The starting design was an antibody Fv modelled against a toxin from Macrococcus. Its heavy chain lay across the target's strands, while its light chain reached from those strands to the end of a helix. Every structure here, and every verdict on binding, came from computation rather than measurement.

The target: MPYGLSGLYLGNPNVILIKKKLPYKKSVEVLSEEIGHYFTSAGDITDYKKNAKQEAQARRKGYELIVNFDSLIEAWKFGIHNLYGMAEYFEVSQDFIMKSIDHLKQKYGLVVMHNNYRILLDPLNITQFHEVY

The starting Fv: VH: EVQLQESGPSLVKPSQTLSLTCSVTGDSITSGYWSWIRKFPGNKLEYMGYIHSDGFTYYHPSLKSRISITRDTSKNQHYLQLSSVTTEDTATYYCANQDFDYWGEGTLVTVSA VL: DIVLTQSPATLSVTPGDSVSLSCRASQSVNKFLHWYQQKSHESPRLLIKYASQSASGIPSRFSGSGSGTDFTLSINSVETEDFGMYFCQQKDLLPYTFGGGTKLEIK

Backbone model:
């Protein structure tokens, strides 16, 4: 891969290049990031100064594709309450999970109400807070 | 290992307030959420409510006007108060952790004149 | 509230028999159905979580199955220590609810 990158999104023709020998979990992470680029930009990563802002936006979008409030609630309901279990459930690295939760904290704050669930983001804990009729 | 123990009076008069303590060892009550459950004569179990790690509470709708769950994090205890009791509140009261894999021993509370 | 109906109310068996206990929910609870054992003068003991997962330290003769509205707890080769009450519980929607129980007793 050029420039030591694990993946590269090409805006024309909309192609994602992934390093051939990446472990599966890393491939999932790289693909989610490159899909984030598709939704946020079409530029090459090689225009580095302009792309630093685009890369940050793409990374944040990629985190939310995998780790979002709906998928966190689903994992939590199945008793997946620790970092190791989250990494196995989402099929990503523990580092990816931590960064994804940090992103959600920065964007939404420490307590979020979503779909009848109360989500504490530091440390992560999720519970239903009222009846659903 | 997590251990829970209920304590409080075993006899309460009608119209008074039932007050129970759950003492927790082996875990912090600032982690997860902590529940109260009661078992009536005849083996009917009722989920009463919880207190979350940050102090937020949920109460069963049928009890909402009479129930209060509070905590003292320095003592690692949480408390159940049920006001205006009747003989229908006679039950064994349990506290449990969020996954319900640890329960207290239970305490029988009889409401009788 | 989600009603859980357990059947039979009482099951009389000889040690060594294999049995199945039923729990039926009034609406789908997906896999969020748990099973407890309660012996006389003891607190409930979690046996099976999420319909089919064994809780920590539970003998392999206990197994669970089902999803949605129909759930089964199976005990393969009942032992004398297994006699007592068995409850199902749903944790899909608040308020969480319990079944009325099945009493497992010696024939």
């Amino acid at each position: 891969m050029p420039y030591g990158l694990s993946g590269l999104y090409l805006g024309n023709p909309n192609v994602i290049l992934i390093k051939k020998k990446l472990p599966y979990k890393k491939s999932v992470e790289v693909l989610s990031e490159e899909i984030g680029h598709y939704f946020t930009s079409a530029g090459d990563i090689t225009d580095y100064k302009k792309n630093a802002k685009q890369e940050a936006q793409a990374r944040r979008k990629g985190y939310e594709l995998i780790v979002n409030f709906d998928s966190l609630i689903e994992a939590w309901k199945f008793g997946i309450h620790n970092l190791y279990g989250m990494a196995e459930y989402f099929e990503v690295s523990q580092d990816f999970i931590m960064k994804s939760i940090d992103h959600l904290k920065q964007k939404y704050g420490l307590v979020v109400m979503h779909n009848n669930y109360r989500i504490l983001l530091d440390p992560l804990n999720i519970t239903q807070f009222h009846e659903v009729y | 290992e997590v251990q829970l123990q209920e304590s409080g009076p075993s006899l309460v008069k009608p119209s008074q307030t039932l007050s129970l303590t759950c003492s927790v060892t082996g875990d912090s009550i600032t982690s997860g959420y902590w529940s109260w459950i009661r078992k009536f004569p005849g083996n009917k179990l009722e989920y009463m409510g919880y207190i979350h790690s940050d102090g937020f509470t949920y109460y069963h709708p049928s009890l909402k006007s009479r129930i209060s769950i509070t905590r003292d994090t320095s003592k690692n205890q949480h408390y159940l108060q049920l006001s205006s009791v009747t003989t229908e509140d006679t039950a064994t009261y349990y506290c449990a952790n969020q996954d319900f894999d640890y329960w207290g021993e239970g305490t029988l509370v009889t409401v009788s004149a | 509230d989600i009603v859980l109906t357990q059947s039979p109310a009482t099951l009389s068996v000889t040690p060594g028999d294999s049995v199945s206990l039923s729990c039926r929910a009034s609406q789908s609870v997906n896999k969020f159905l748990h099973w407890y054992q309660q012996k006389s003068h003891e607190s409930p003991r979690l046996l099976i979580k999420y319909a089919s997962q064994s809780a920590s330290g539970i003998p392999s003769r206990f197994s669970g199955s089902g999803s949605g509205t129909d759930f089964t707890l199976s005990i393969n080769s009942v032992e004398t220590e297994d006699f007592g009450m068995y409850f199902c519980q749903q944790k899909d929607l608040l308020p969480y609810t319990f079944g009325g129980g099945t009493k497992l007793e010696i024939k």

Numbering runs sequentially along each chain, and residues not labelled heavy or light belong to the target. Heavy CDR-H2 covered R118, L120, N125 and T127, and light L94 lay along Q128 to E131. At the helix, light F32 rested on K77 and F78, with light D92 forming a salt bridge to K77. Each design was compared with the parent sequence, meaning the best one so far.

With heavy D99T + light Y50R, the binder was predicted to hold the target far less firmly. Light Y50 in CDR-L2 had covered F78 and G79, while heavy D99 in CDR-H3 only grazed H81. No reliable pose emerged to show which substitution mattered.

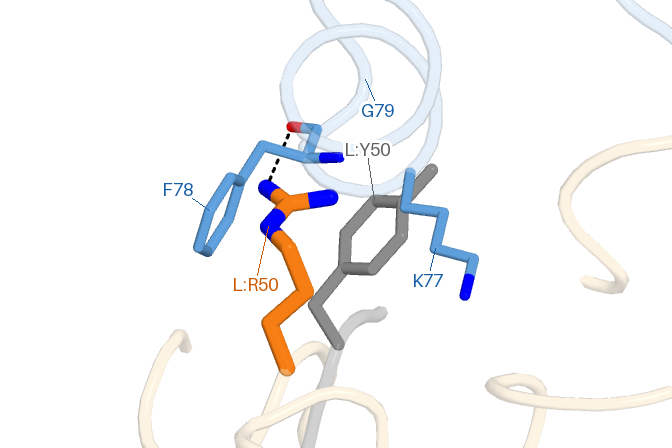
Light Y50R near target K77, F78 and G79, with the old side chain gray, the new one orange and target residues blue. The close-ups each come from a single predicted structure, whose polar contacts are dashed; the discussion ignores those that don't recur across predictions.

With heavy F56W + light P95D, the binder was expected to bind much less tightly. Heavy F56 had leaned on R118 and F129, and light P95 had brushed E131. A larger ring or an acid near a glutamate could have hurt, but the pose was too uncertain to tell.

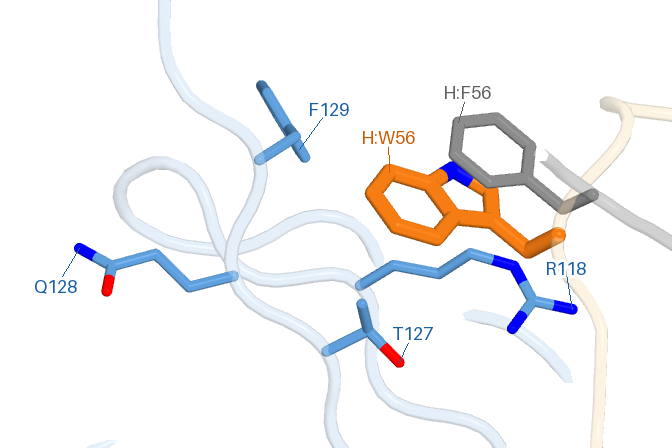
Heavy F56W near target R118, T127, Q128 and F129.

Once light Y50F + light D92N were made, the modelled interaction was badly undermined. These small changes removed a hydroxyl near the G79 backbone and the charge that had paired with K77. Again, no trustworthy pose was found.

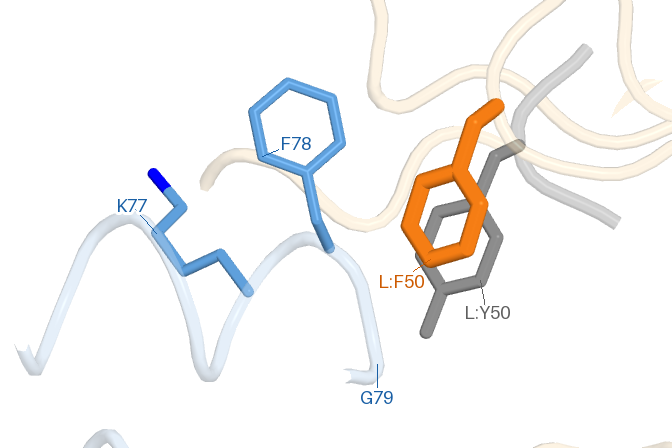
Light Y50F near target K77, F78 and G79.

All told, the heavy Y58D + light F32P variant was predicted to bind more strongly. Heavy Y58 had hydrogen-bonded to E131, whereas the shorter aspartate lay against F129 and bonded to both the side chain and backbone of H130. Heavy Y59 and heavy P61 also engaged H130. The proline gave up most of light F32's helix contact, so the aspartate seemed the likelier contributor. Both were carried forward.

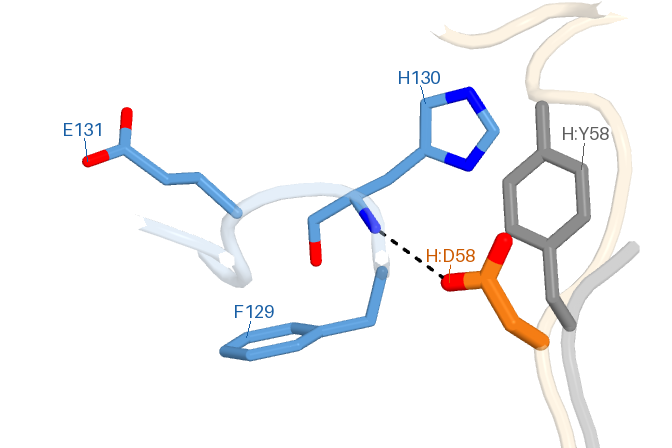
Heavy Y58D near target F129, H130 and E131.

With heavy H52F + light K31R, the binder held the target about as firmly in the model. Phenylalanine lost the histidine's hydrogen bond to N125 but reached L120, perhaps an even trade. Light R31 rested on F78 as the lysine had. The parent sequence stayed.

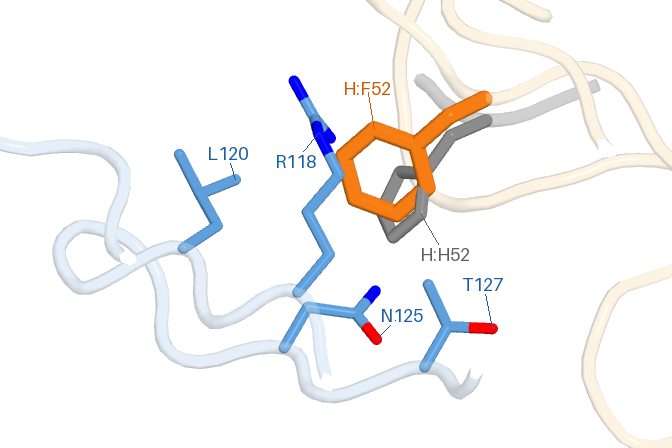
Heavy H52F near target R118, L120, N125 and T127.

With light Y50L + light P95S, the binder was expected to bind far less tightly. Light Y50 had spread over K77, F78 and G79, and light P95 had skimmed H130. Leucine lacks a flat ring and a polar tip, but without a dependable pose the cause remained open.

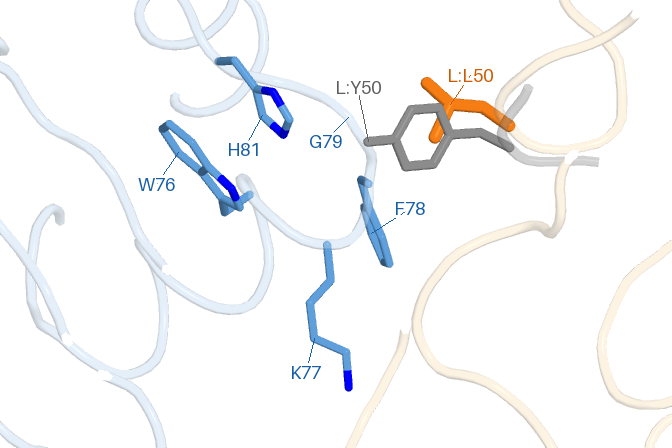
Light Y50L, laid onto the earlier design's pose, near target W76, K77, F78, G79 and H81.

Once light L93N was made, the predicted interaction was strengthened. This CDR-L3 leucine had only grazed Q128, and the asparagine grazed both Q128 and K77. An amide may suit those polar neighbours better, though the contacts explained little. This became the parent sequence.

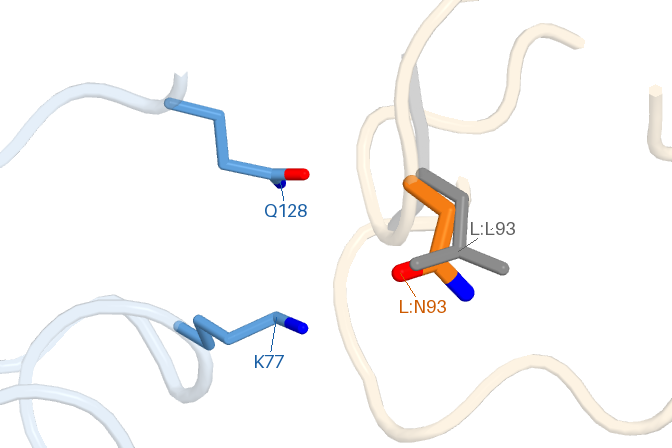
Light L93N near target K77 and Q128.

All told, the heavy H52F + light Y50H variant was computed to bind more weakly. Heavy F52 again traded the N125 hydrogen bond for broader contact, now including R118. Light H50 kept F78 and G79 but lost K77, and light D92 lost a backbone bond to Q128 as light N93 gained a bond to that residue. The pair was dropped.

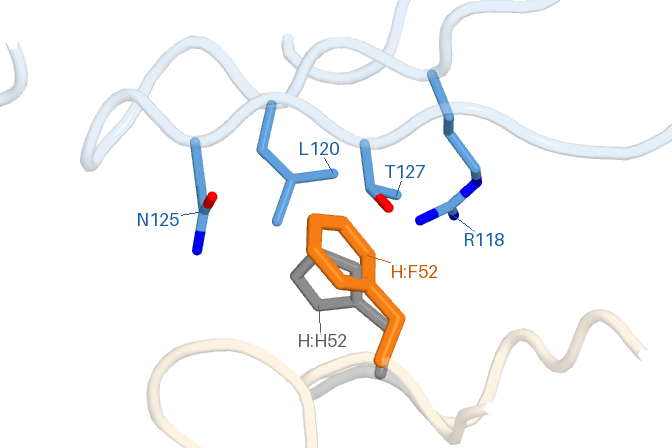
Heavy H52F near target R118, L120, N125 and T127.

With heavy Y33N + heavy H52F, the binder was predicted to hold the target more firmly. In CDR-H1, a tyrosine that had pressed on T127 gave way to an asparagine that hydrogen-bonded to it. Heavy F52 now spanned R118, L120, N125, I126 and T127, and heavy S53 picked up a bond to N125. The smaller neighbour may have let the ring settle onto the strands, which would explain why it had brought no gain before. Both substitutions were kept.

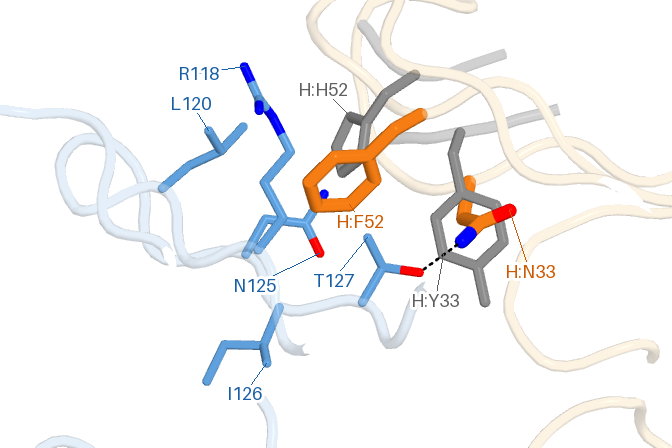
Heavy Y33N + heavy H52F near target R118, L120, N125, I126 and T127.

With heavy F52V + light P32E, the binder was expected to bind less tightly. Valine hardly reached the surface the ring had covered, and the bond from heavy S53 to N125 disappeared. Light E32 gained a salt bridge to K77 where proline had made little contact, but apparently that could not compensate.

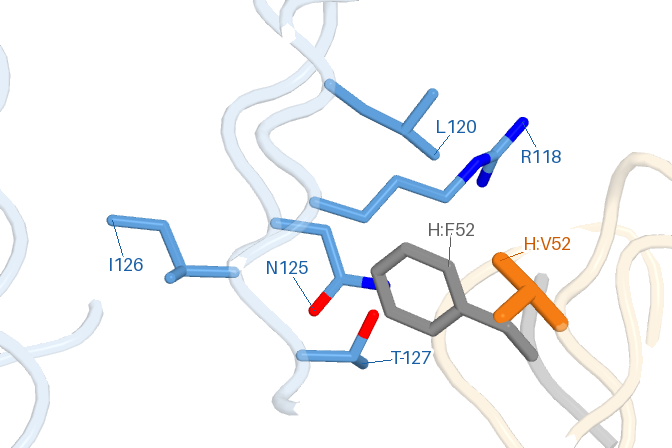
Heavy F52V near target R118, L120, N125, I126 and T127.

Once heavy D58F was made, the computed interaction was severely undermined. The ring still touched H130, but the aspartate's hydrogen bonds and F129 contact vanished, as did the H130 contacts of heavy Y59 and heavy P61. This lone substitution suggested that the loop favored a compact hydrogen-bonding partner over an aromatic ring.

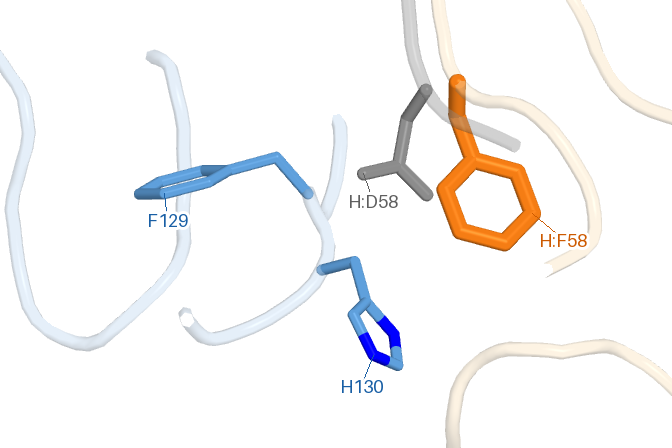
Heavy D58F near target F129 and H130.

All told, the light K31R variant was predicted to bind no differently. Both long, positive side chains lay against F78 from CDR-L1, and the parent sequence kept its lysine.

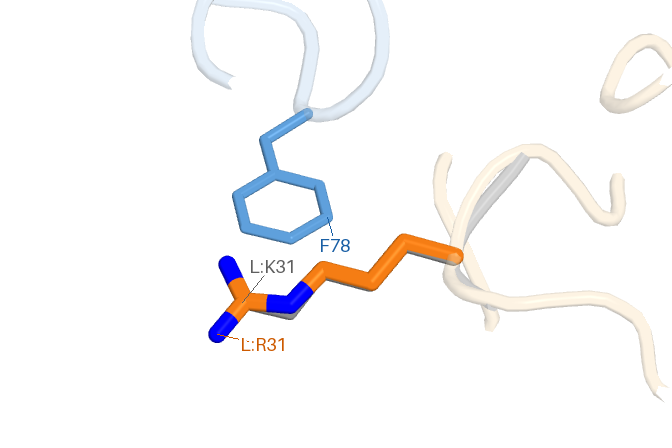
Light K31R near target F78.

With light P32F + light Y50H, the binder held the target more firmly in the prediction. The restored phenylalanine covered K77 and F78, which proline had left largely alone. Light H50 went beyond the tyrosine's packing to hydrogen-bond with the backbone of both residues, while heavy Q98 and heavy D99 engaged H81. Histidine had made no such bonds alongside light P32, so its fit may have depended on its neighbours. Both were carried forward.

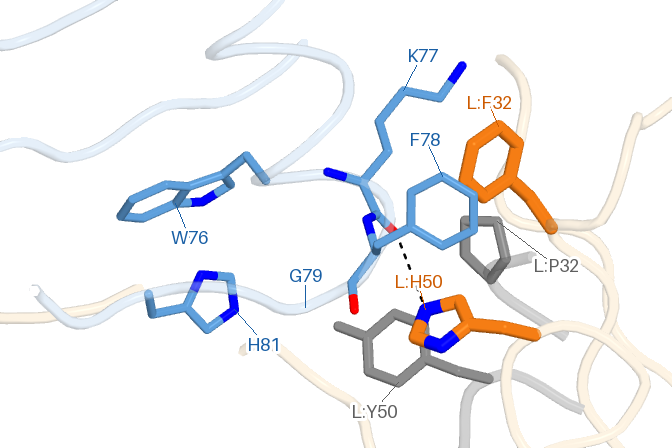
Light P32F + light Y50H near target W76, K77, F78, G79 and H81.

With heavy F52I + heavy S53D, the binder was expected to bind much less tightly. Heavy D53 preserved the serine's bond to N125, but isoleucine kept only T127 from the ring's footprint, and heavy N33 lost its bond there. Like valine, it seemed a poor shape for this surface, though the added charge may also have hurt.

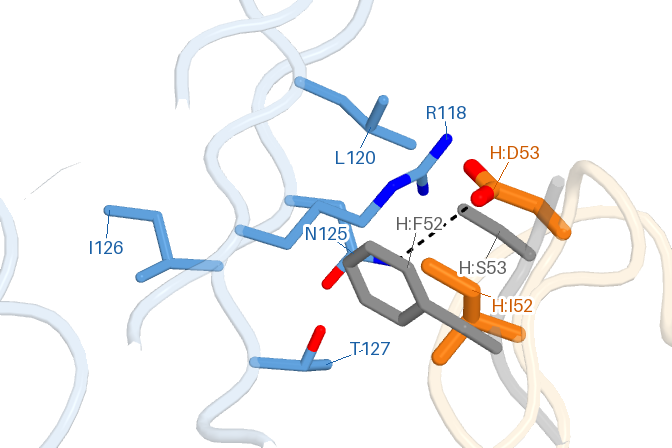
Heavy F52I + heavy S53D near target R118, L120, N125, I126 and T127.

Once heavy G32R + heavy D58E were made, the modelled interaction was greatly weakened. Glutamate reproduced the aspartate's contacts with F129 and H130. Arginine, however, lost the glycine's backbone bond to N125 and found no stable partner, while heavy N33 switched from T127 to N125. That pointed to a disturbed CDR-H1, without clearing the glutamate.

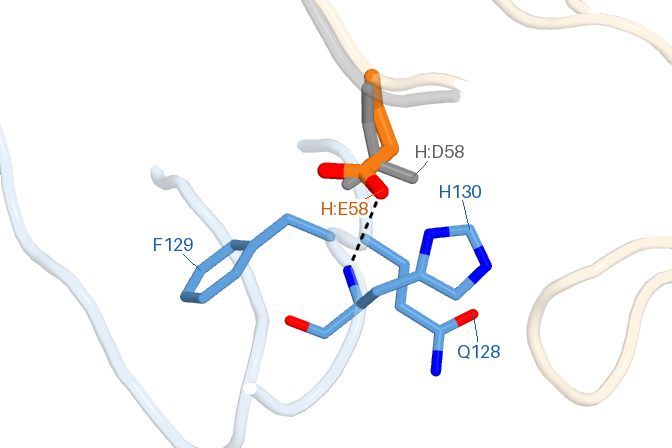
Heavy D58E near target Q128, F129 and H130.

All told, the heavy S53H variant was predicted to bind far more weakly. Histidine lost the serine's bond to N125 and only brushed that residue and L120. Heavy G32 also lost its N125 bond, and heavy F52 slipped off R118 and I126, suggesting that there was little room for a ring here.

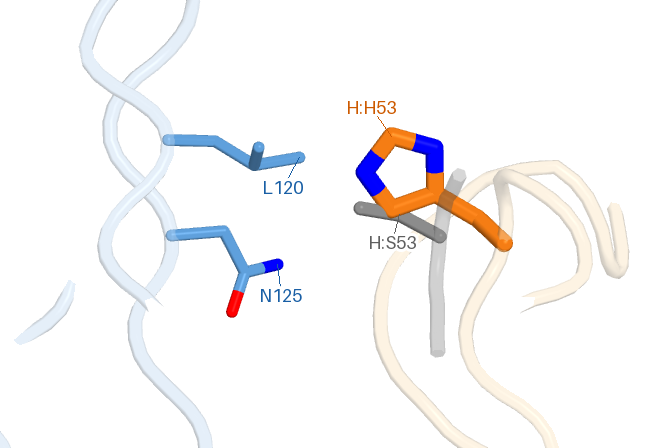
Heavy S53H near target L120 and N125.

The best design overall carried heavy Y33N + heavy H52F + heavy Y58D + light Y50H + light L93N, with light F32 back in place. It had a confidently modelled interface and was predicted to bind far more strongly than the starting Fv.

Its sequence: VH: EVQLQESGPSLVKPSQTLSLTCSVTGDSITSGNWSWIRKFPGNKLEYMGYIFSDGFTDYHPSLKSRISITRDTSKNQHYLQLSSVTTEDTATYYCANQDFDYWGEGTLVTVSA VL: DIVLTQSPATLSVTPGDSVSLSCRASQSVNKFLHWYQQKSHESPRLLIKHASQSASGIPSRFSGSGSGTDFTLSINSVETEDFGMYFCQQKDNLPYTFGGGTKLEIK

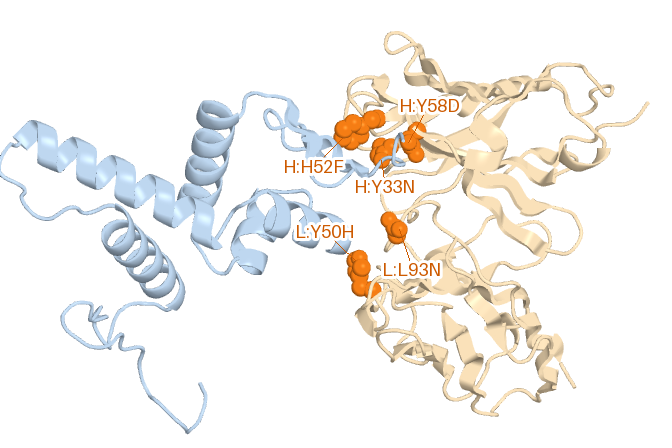
The whole final complex, with the target pale blue, the binder pale orange and side chains that differ from the start as orange spheres.

On the target's strands, the predictions favored a broad aromatic ring at heavy 52, surrounded by small hydrogen-bonding residues: heavy G32 and heavy S53 for N125, and heavy N33 for T127. Heavy D54 and heavy F56 flanked R118. In the adjoining loop, H130 was best served by aspartate at heavy 58, with light L94 alongside and a polar light N93 near Q128. At the helix end, the favored arrangement was phenylalanine at light 32 over K77 and F78, histidine at light 50 bonding to their backbone, and an acid at light 92 for K77. Light 31 accepted either lysine or arginine.

The clearest things to avoid, by these predictions, were bulk at heavy 53 and a nonpolar ring at heavy 58. Branched aliphatic residues at heavy 52, arginine at heavy 32, and arginine, phenylalanine or leucine at light 50 also fared poorly, though each was tried only alongside another substitution.